# Editing a minibinder against a protein kinase domain-containing protein

Target sequence: MYISIFNICFGYRAPEVLLHSTTYNSPIDIWAVGCIMAELYTFRPLFPGKSEIDEIFKICSVIGSPEKDDWPEGYQLAAAMNFKFPNFSRTSLSVLIPNASQEAVILMEDMLQWNPIKRPTAQQSLRMLLNKESRIQFR

Starting binder sequence: DLVEEIERLVEEIAEEGGAPSPRGFVILLKAVIEAELAIRNGEDEREALRRVLEIAREILEALRRRR

Structure prediction before any mutation:
């Protein structure tokens, strides 16, 4: 069983953890970094939930609900606990964080994908951030 | 150049931890994001990047002790 670096409140917990996956892995920490990055811009938690179910609703309301074709395993996890995703449209983080550069929004949105397989690795993200031209545009 | 040294340490961390080596890289990723935002907010770039370098060195040292 993977043990997260970030043992923190509901607000940093990845969706697969909230949905009781037994096979989650290191992408849960990429999700947490995405939450922290957004919080560094706004000085407020991105997903301030008070319970596991409330947290899932908060995530849906901010980034939009997952599509079944994009995360079929997540829908299976939800069904196993008799949970149905609410119907929220996708909203870009650029609306919530207008002072973030386009590159920063792209990185946060990549890290905050519902499907853990689609999130970047930390090494991939580091390579992008340490590139000279990307650093200038990121800021 | 501090960025080049940080990149070199990332390569060394990858070699010591094997791929994937998620814990050290996640800690370092967070540190780089924090440094970039601090620089954007007016902190001296050299000072911010030195903090990242120190973290990278600590990660590498910890991995080498793990052997």
């Amino acid at each position: 069983m993977y043990i997260s670096i970030f043992n923190i409140c509901f607000g940093y917990r990845a969706p697969e953890v909230l949905l009781h996956s037994t096979t989650y892995n290191s992408p849960i920490d990429i999700w947490a970094v995405g939450c922290i990055m957004a919080e560094l811009y706004t000085f407020r938690p991105l997903f301030p939930g008070k319970s596991e179910i409330d947290e899932i609703f908060k995530i849906c309301s901010v980034i939009g609900s997952p599509e079944k074709d994009d995360w079929p395993e997540g829908y299976q996890l939800a069904a196993a606990m008799n949970f149905k995703f609410p119907n929220f449209s996708r909203t870009s983080l650029s609306v919530l964080i207008p002072n973030a550069s386009q590159e920063a929004v792209i990185l946060m949105e990549d890290m905050l994908q519902w499907n853990p397989i689609k999130r970047p690795t930390a090494q991939q993200s580091l390579r992008m951030l340490l590139n000279k031209e990307s650093r200038i545009q990121f800021r | 150049d501090l960025v080049e040294e940080i990149e070199r340490l990332v390569e060394e961390i990858a070699e010591e931890g094997g791929a994937p080596s998620p814990r050290g890289f996640v800690i370092l990723l967070k540190a780089v994001i924090e440094a970039e935002l601090a620089i954007r907010n007016g902190e001296d770039e050299r000072e911010a990047l030195r903090r990242v370098l120190e973290i990278a060195r600590e990660i590498l040292e910890a991995l080498r002790r793990r052997r």

All structures and binding effects described here are inferred by computation, not measured.

## 1. P22I/L29I/K30Y/R40W

Against the starting design, P22I/L29I/K30Y/R40W is predicted to be severely damaging. Originally, binder L29 sits among target V33, A122, S125 and L126, binder K30 lies against target F6 and I36, and binder R40 hydrogen-bonds to the target backbone. The edited binder cannot be placed reliably, so no single edit can be blamed.

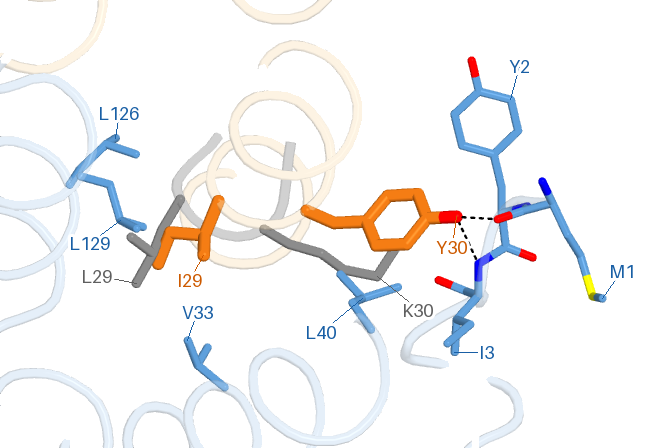
L29I/K30Y near target V33, L40 and L126, with old side chains gray, new ones orange and target residues blue. Each close-up shows one of several predicted models, with close polar atoms joined by dashes; only those that persist from model to model count as bonds in the text.

## 2. L29V/R40S/L49Q

L29V/R40S/L49Q, also made on the starting design, is predicted to be strongly damaging. No dependable pose emerges. Valine may underfill the hydrophobic site of binder L29, and serine probably cannot reach the backbone of target N99 and R139 as arginine does. Binder L49 has no lasting target contact to lose.

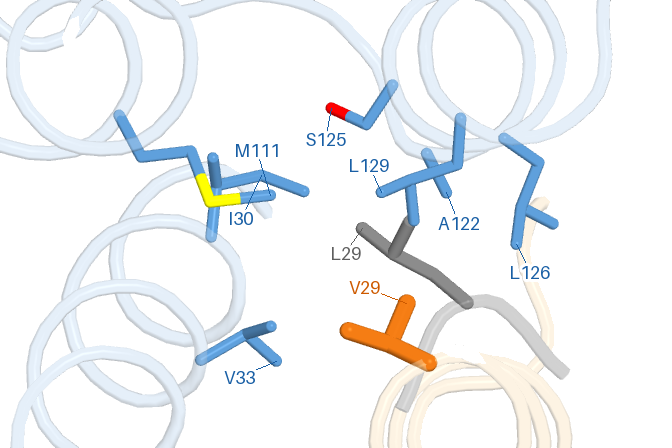
L29V among target V33, A122, S125 and L126.

## 3. E7L/I33Y

The pair E7L/I33Y is predicted to be very damaging, leaving the binding mode unresolved. Before the edits, binder E7 touches target L130, while binder I33 rests on target M37 and L129. A long, hydroxyl-bearing ring may fit that latter nonpolar patch poorly, although the two edits are not separated here.

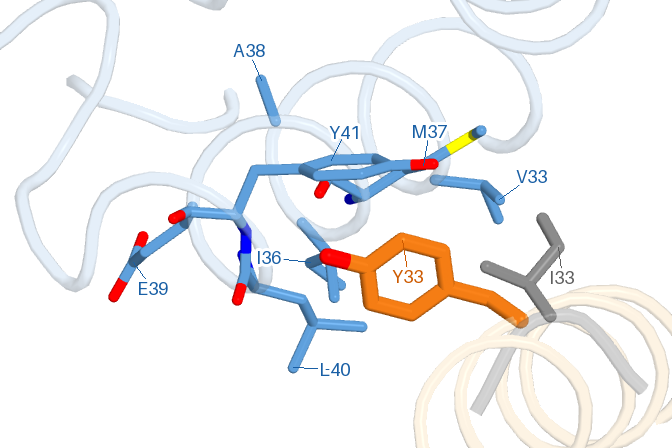
I33Y superimposed on the earlier pose, near target I36, M37 and L40.

## 4. K30L/I33D/L37A/E45L

Together, K30L/I33D/L37A/E45L are predicted to be heavily damaging. Without a trustworthy pose, only the old contacts offer clues. I33D would put a charge beside target M37 and L129, L37A would withdraw packing from target L40 and Y41, and E45L removes the acid that pairs with target R135 and R139.

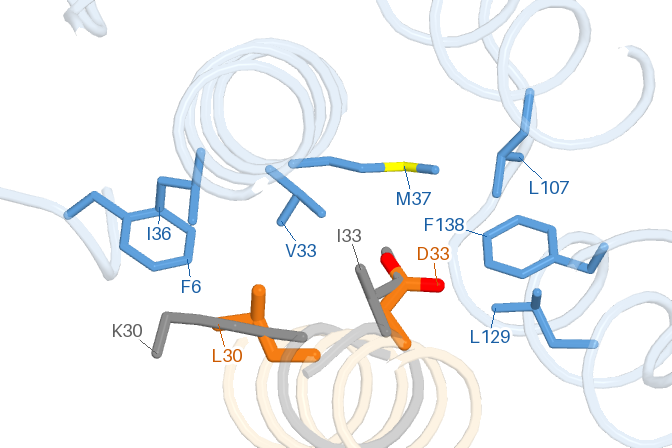
K30L/I33D superimposed on the earlier pose, near target F6, I36, M37 and L129.

## 5. I27L/K30R/I33V/E36D

For I27L/K30R/I33V/E36D, the predicted effect is strongly damaging. Each edit keeps its chemical class, yet the binder shifts. Binder residue 27 leaves target I5, binder residues 30 and 33 both move to target L40, and binder residue 36 trades its salt bridge with target R139 for hydrogen bonds to target Y41 and S101. Binder R23 also releases target I3 and I5. Side-chain length and shape appear to matter along this second helix.

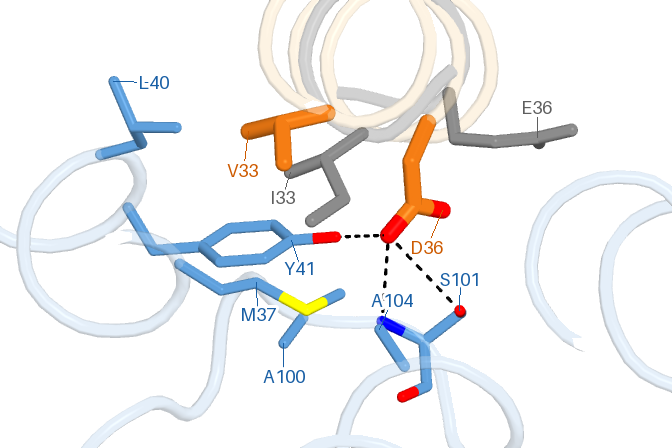
E36D/I33V near target L40, Y41 and S101, with the old binder superimposed on the new pose.

## 6. V26Y/I27H/L49E

V26Y/I27H/L49E is predicted to be severely damaging, so the starting design remains the best so far. Binder V26 nestles against target I5, F6 and D29, but tyrosine keeps only F6, suggesting that the ring is too bulky. Binder H27 loses target I5, and binder E49 meets target F138 in a displaced pose that lacks the hydrogen bond from binder R23.

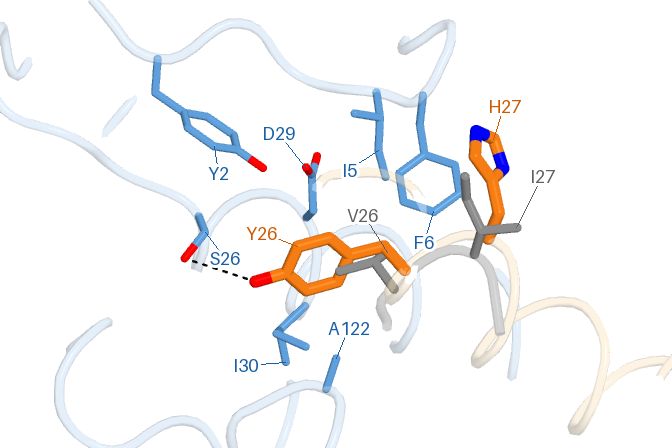
V26Y/I27H beside target I5, F6 and D29.

## 7. P22Y/L37V/R66A

P22Y/L37V/R66A is predicted to be advantageous, and all three edits are carried forward. Where proline makes no lasting contact, binder Y22 lies against target S26 and hydrogen-bonds to its backbone. Binder V37 retains leucine's partners, target L40 and Y41, and binder residue 66 stays off the interface. The tyrosine plausibly outweighs some lost contacts with target I5 and R139, though its contribution is not isolated.

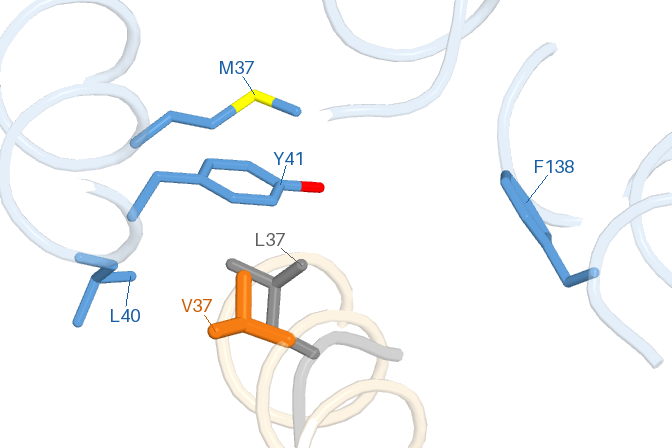
L37V beside target M37, L40 and Y41.

## 8. E4D/F25Y/E34D

Added to design 7, E4D/F25Y/E34D is predicted to be strongly damaging. Binder D4 keeps the salt bridge to target K132, and binder D34 still grazes target L40. Binder Y25 stays on target A122, Q123 and L126, even adding a hydrogen bond to Q123. A salt bridge between binder D1 and target R135 disappears, but the contacts do not explain so large a penalty.

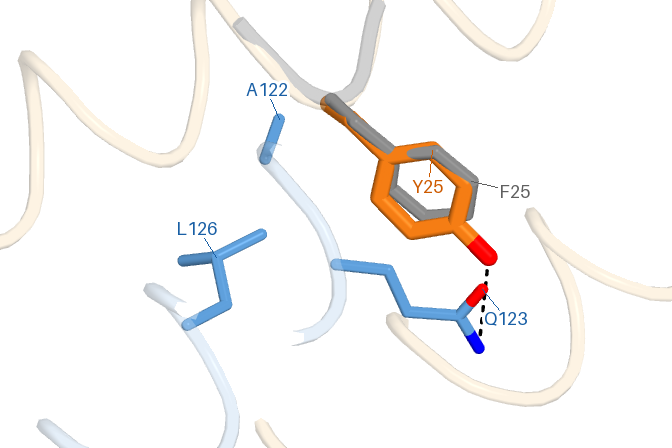
F25Y against target A122, Q123 and L126.

## 9. K30M/I33Y

With K30M/I33Y, the effect is predicted to be severely damaging, and no convincing pose remains. Methionine removes the charge from a binder side chain lying along target F6 and I36. I33Y also appears in design 3, which points toward crowding near target M37 without proving it.

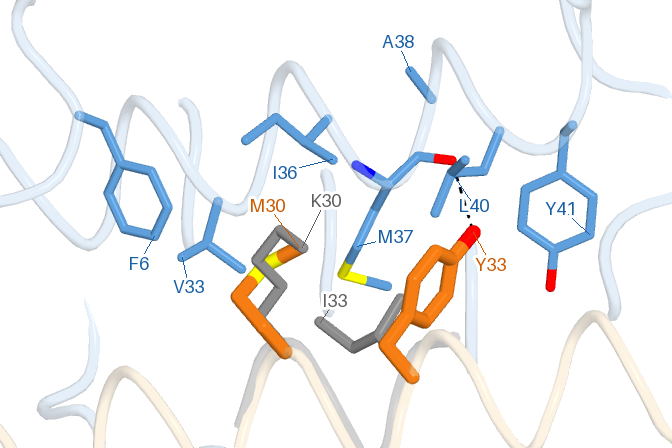
I33Y/K30M near target F6, I36, M37 and L40.

## 10. I6L/Y22I/R23L

The combination I6L/Y22I/R23L is predicted to be highly damaging. Binder L6 still meets target L130, but binder I22 and L23 only skim the surface. Neither side chain can donate a hydrogen bond, so the links to the backbone of target S26 and I3 vanish, probably loosening this end of the second helix.

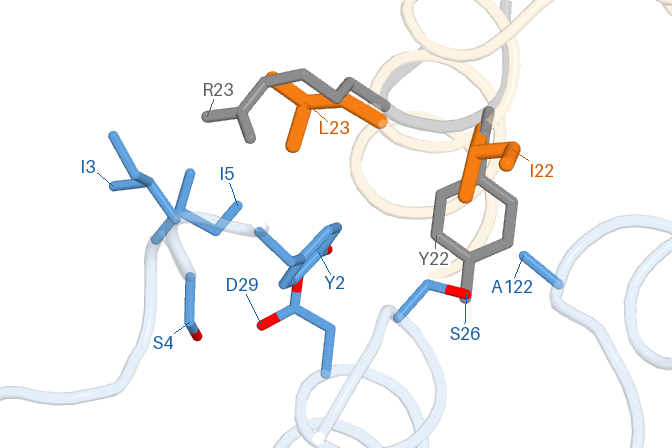
R23L/Y22I near target I3, I5, S26 and D29.

## 11. Y22W/E45R

Y22W/E45R is predicted to be damaging relative to design 7. Binder W22 covers target Y2 and S26 but gives up tyrosine's hydrogen bond to the backbone. Binder R45 comes against target R139, bringing like charges together where glutamate makes only a glancing contact. Either change could account for the loss.

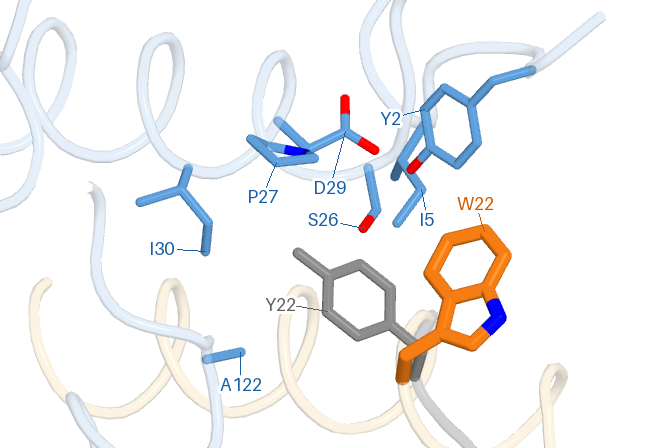
Y22W beside target Y2 and S26.

## 12. E7L/V26I/V32A/N41R

The set E7L/V26I/V32A/N41R is predicted to be advantageous and gives the best design so far. Binder L7 adds target R127 to its contact with L130, and binder I26 reaches target A122 while keeping valine's partners. Binder R41, unlike the shorter asparagine, hydrogen-bonds to the backbone of target L40 and leans on target F43. Binder A32 largely withdraws from target L126 and L129. The broader packing elsewhere may explain the gain, but the four edits share the credit.

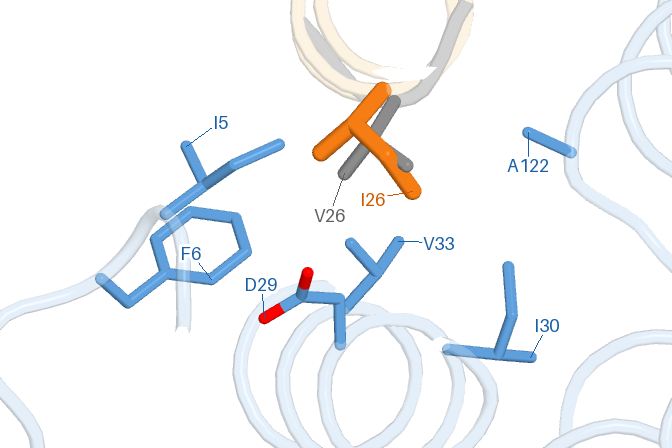
V26I among target I5, F6, D29 and A122.

## 13. D1G/F25L

Built on design 12, D1G/F25L is predicted to be advantageous, and both edits are kept. Binder residue 1 has no persistent contact in either form. Binder L25 only brushes target A122, Q123 and L126, whereas phenylalanine presses on the last two, and binder V10 now reaches target L126. The smaller side chain may let the first helix settle closer, although the contacts give no firm explanation.

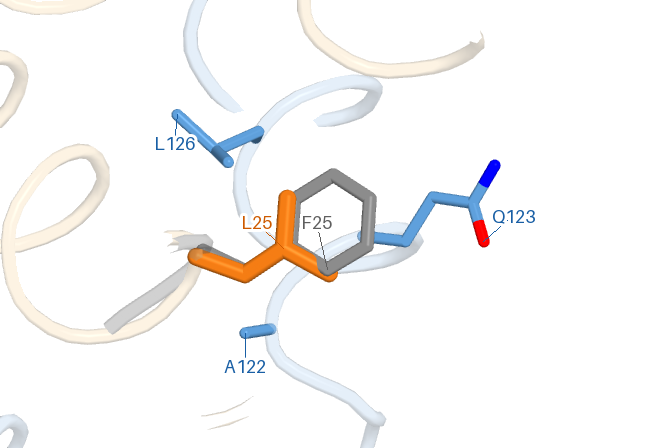
F25L beside target A122, Q123 and L126.

## 14. E11D/K30L/R40A

Compared with design 13, E11D/K30L/R40A is predicted to be strongly damaging. The binder docks differently, with its D11 and A40 out of contact. Binder residue 30 abandons target F6 and I36 for target V33, M111, A122, S125 and L126, essentially the site that binder L29 normally fills. Lysine's charge may help keep the helix in register by disfavoring burial there.

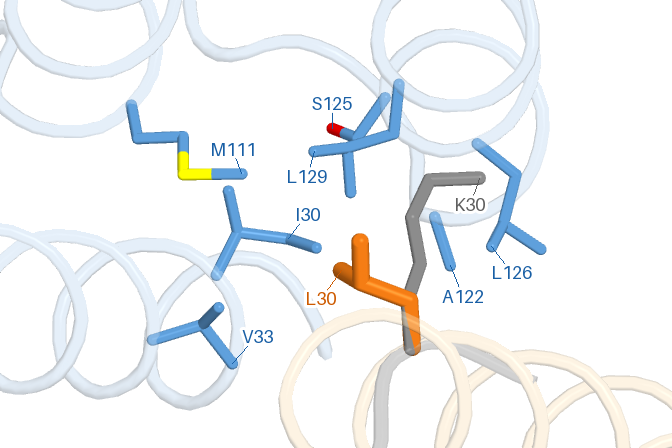
K30L among target V33, M111, A122 and L126, with the old binder superimposed on the new pose.

## 15. R40A/E54R

R40A/E54R is predicted to be tolerated, with little net change, and design 13 stays the best so far. Binder A40 loses arginine's contact with target S101, and binder residue 54 remains off the interface. New backbone hydrogen bonds from binder L2 and V3 to target F138 may offset thinner packing at binder I26 and K30. This makes R40A an unlikely sole cause of the damage in design 14 and casts more suspicion on K30L.

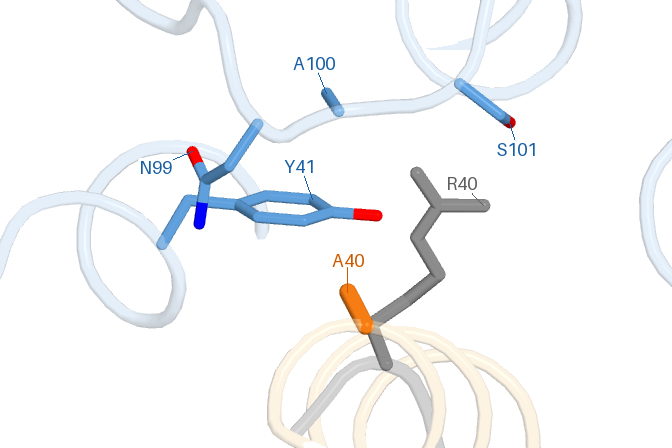
R40A near target Y41, N99 and S101.

## 16. L7Y/E11L/L25I

Applying L7Y/E11L/L25I to design 13 is predicted to be damaging. Binder Y7 retains target R127 and L130, binder L11 only grazes target Q123, and binder I25 settles on target A122. Neighboring binder I26 loses target I30, hinting at disturbed packing, but these small changes do not identify the cause.

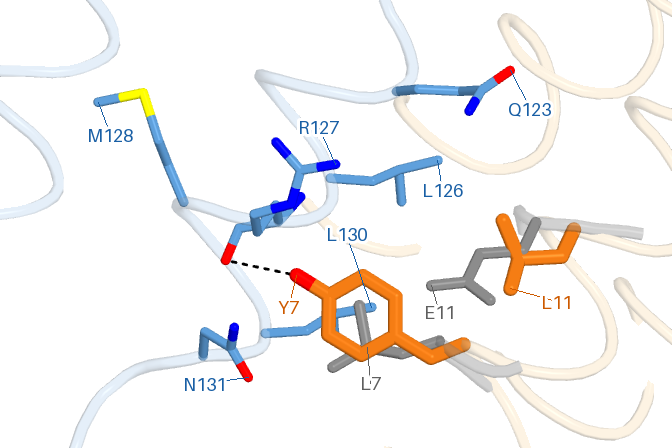
L7Y/E11L near target Q123, R127 and L130.

## What this target wants from a binder

Design 13 is the best overall and is predicted to be far better than the start. It carries D1G/E7L/P22Y/F25L/V26I/V32A/L37V/N41R/R66A.

Final binder sequence: GLVEEILRLVEEIAEEGGAPSYRGLIILLKAAIEAEVAIRRGEDEREALRRVLEIAREILEALRRAR

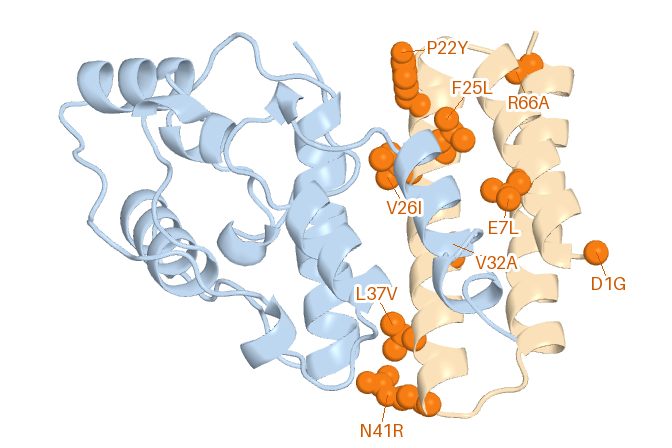
The whole final complex, with the target pale blue, the binder pale orange and side chains that differ from the start as orange spheres.

The predictions favor a ridge of medium-sized aliphatic side chains on the binder's second helix: I26 against target I5, F6 and A122; L29 against target V33 and L126; I33 on target M37; and V37 on target L40 and Y41. From the first helix, nonpolar binder V3, I6, L7 and V10 cover the patch around target L126 and L130.

Around this core, they favor long hydrogen-bond donors that reach the target backbone, as binder Y22, R23 and R41 can, although the Y22 contact is not a steady feature of the final model. They also favor keeping binder K30 along target F6 and I36, and acidic binder E36 and E45 near target R135. Binder positions 25, 32 and 40 can accept smaller side chains in the combinations tried.

The predictions argue against tyrosine at binder positions 26 or 33, a charge at 33, beta-branched replacements at 29, leucine at 30, and loss of the backbone-directed hydrogen bonds at 22 and 23. Every design combines edits, so each of these preferences remains an inference.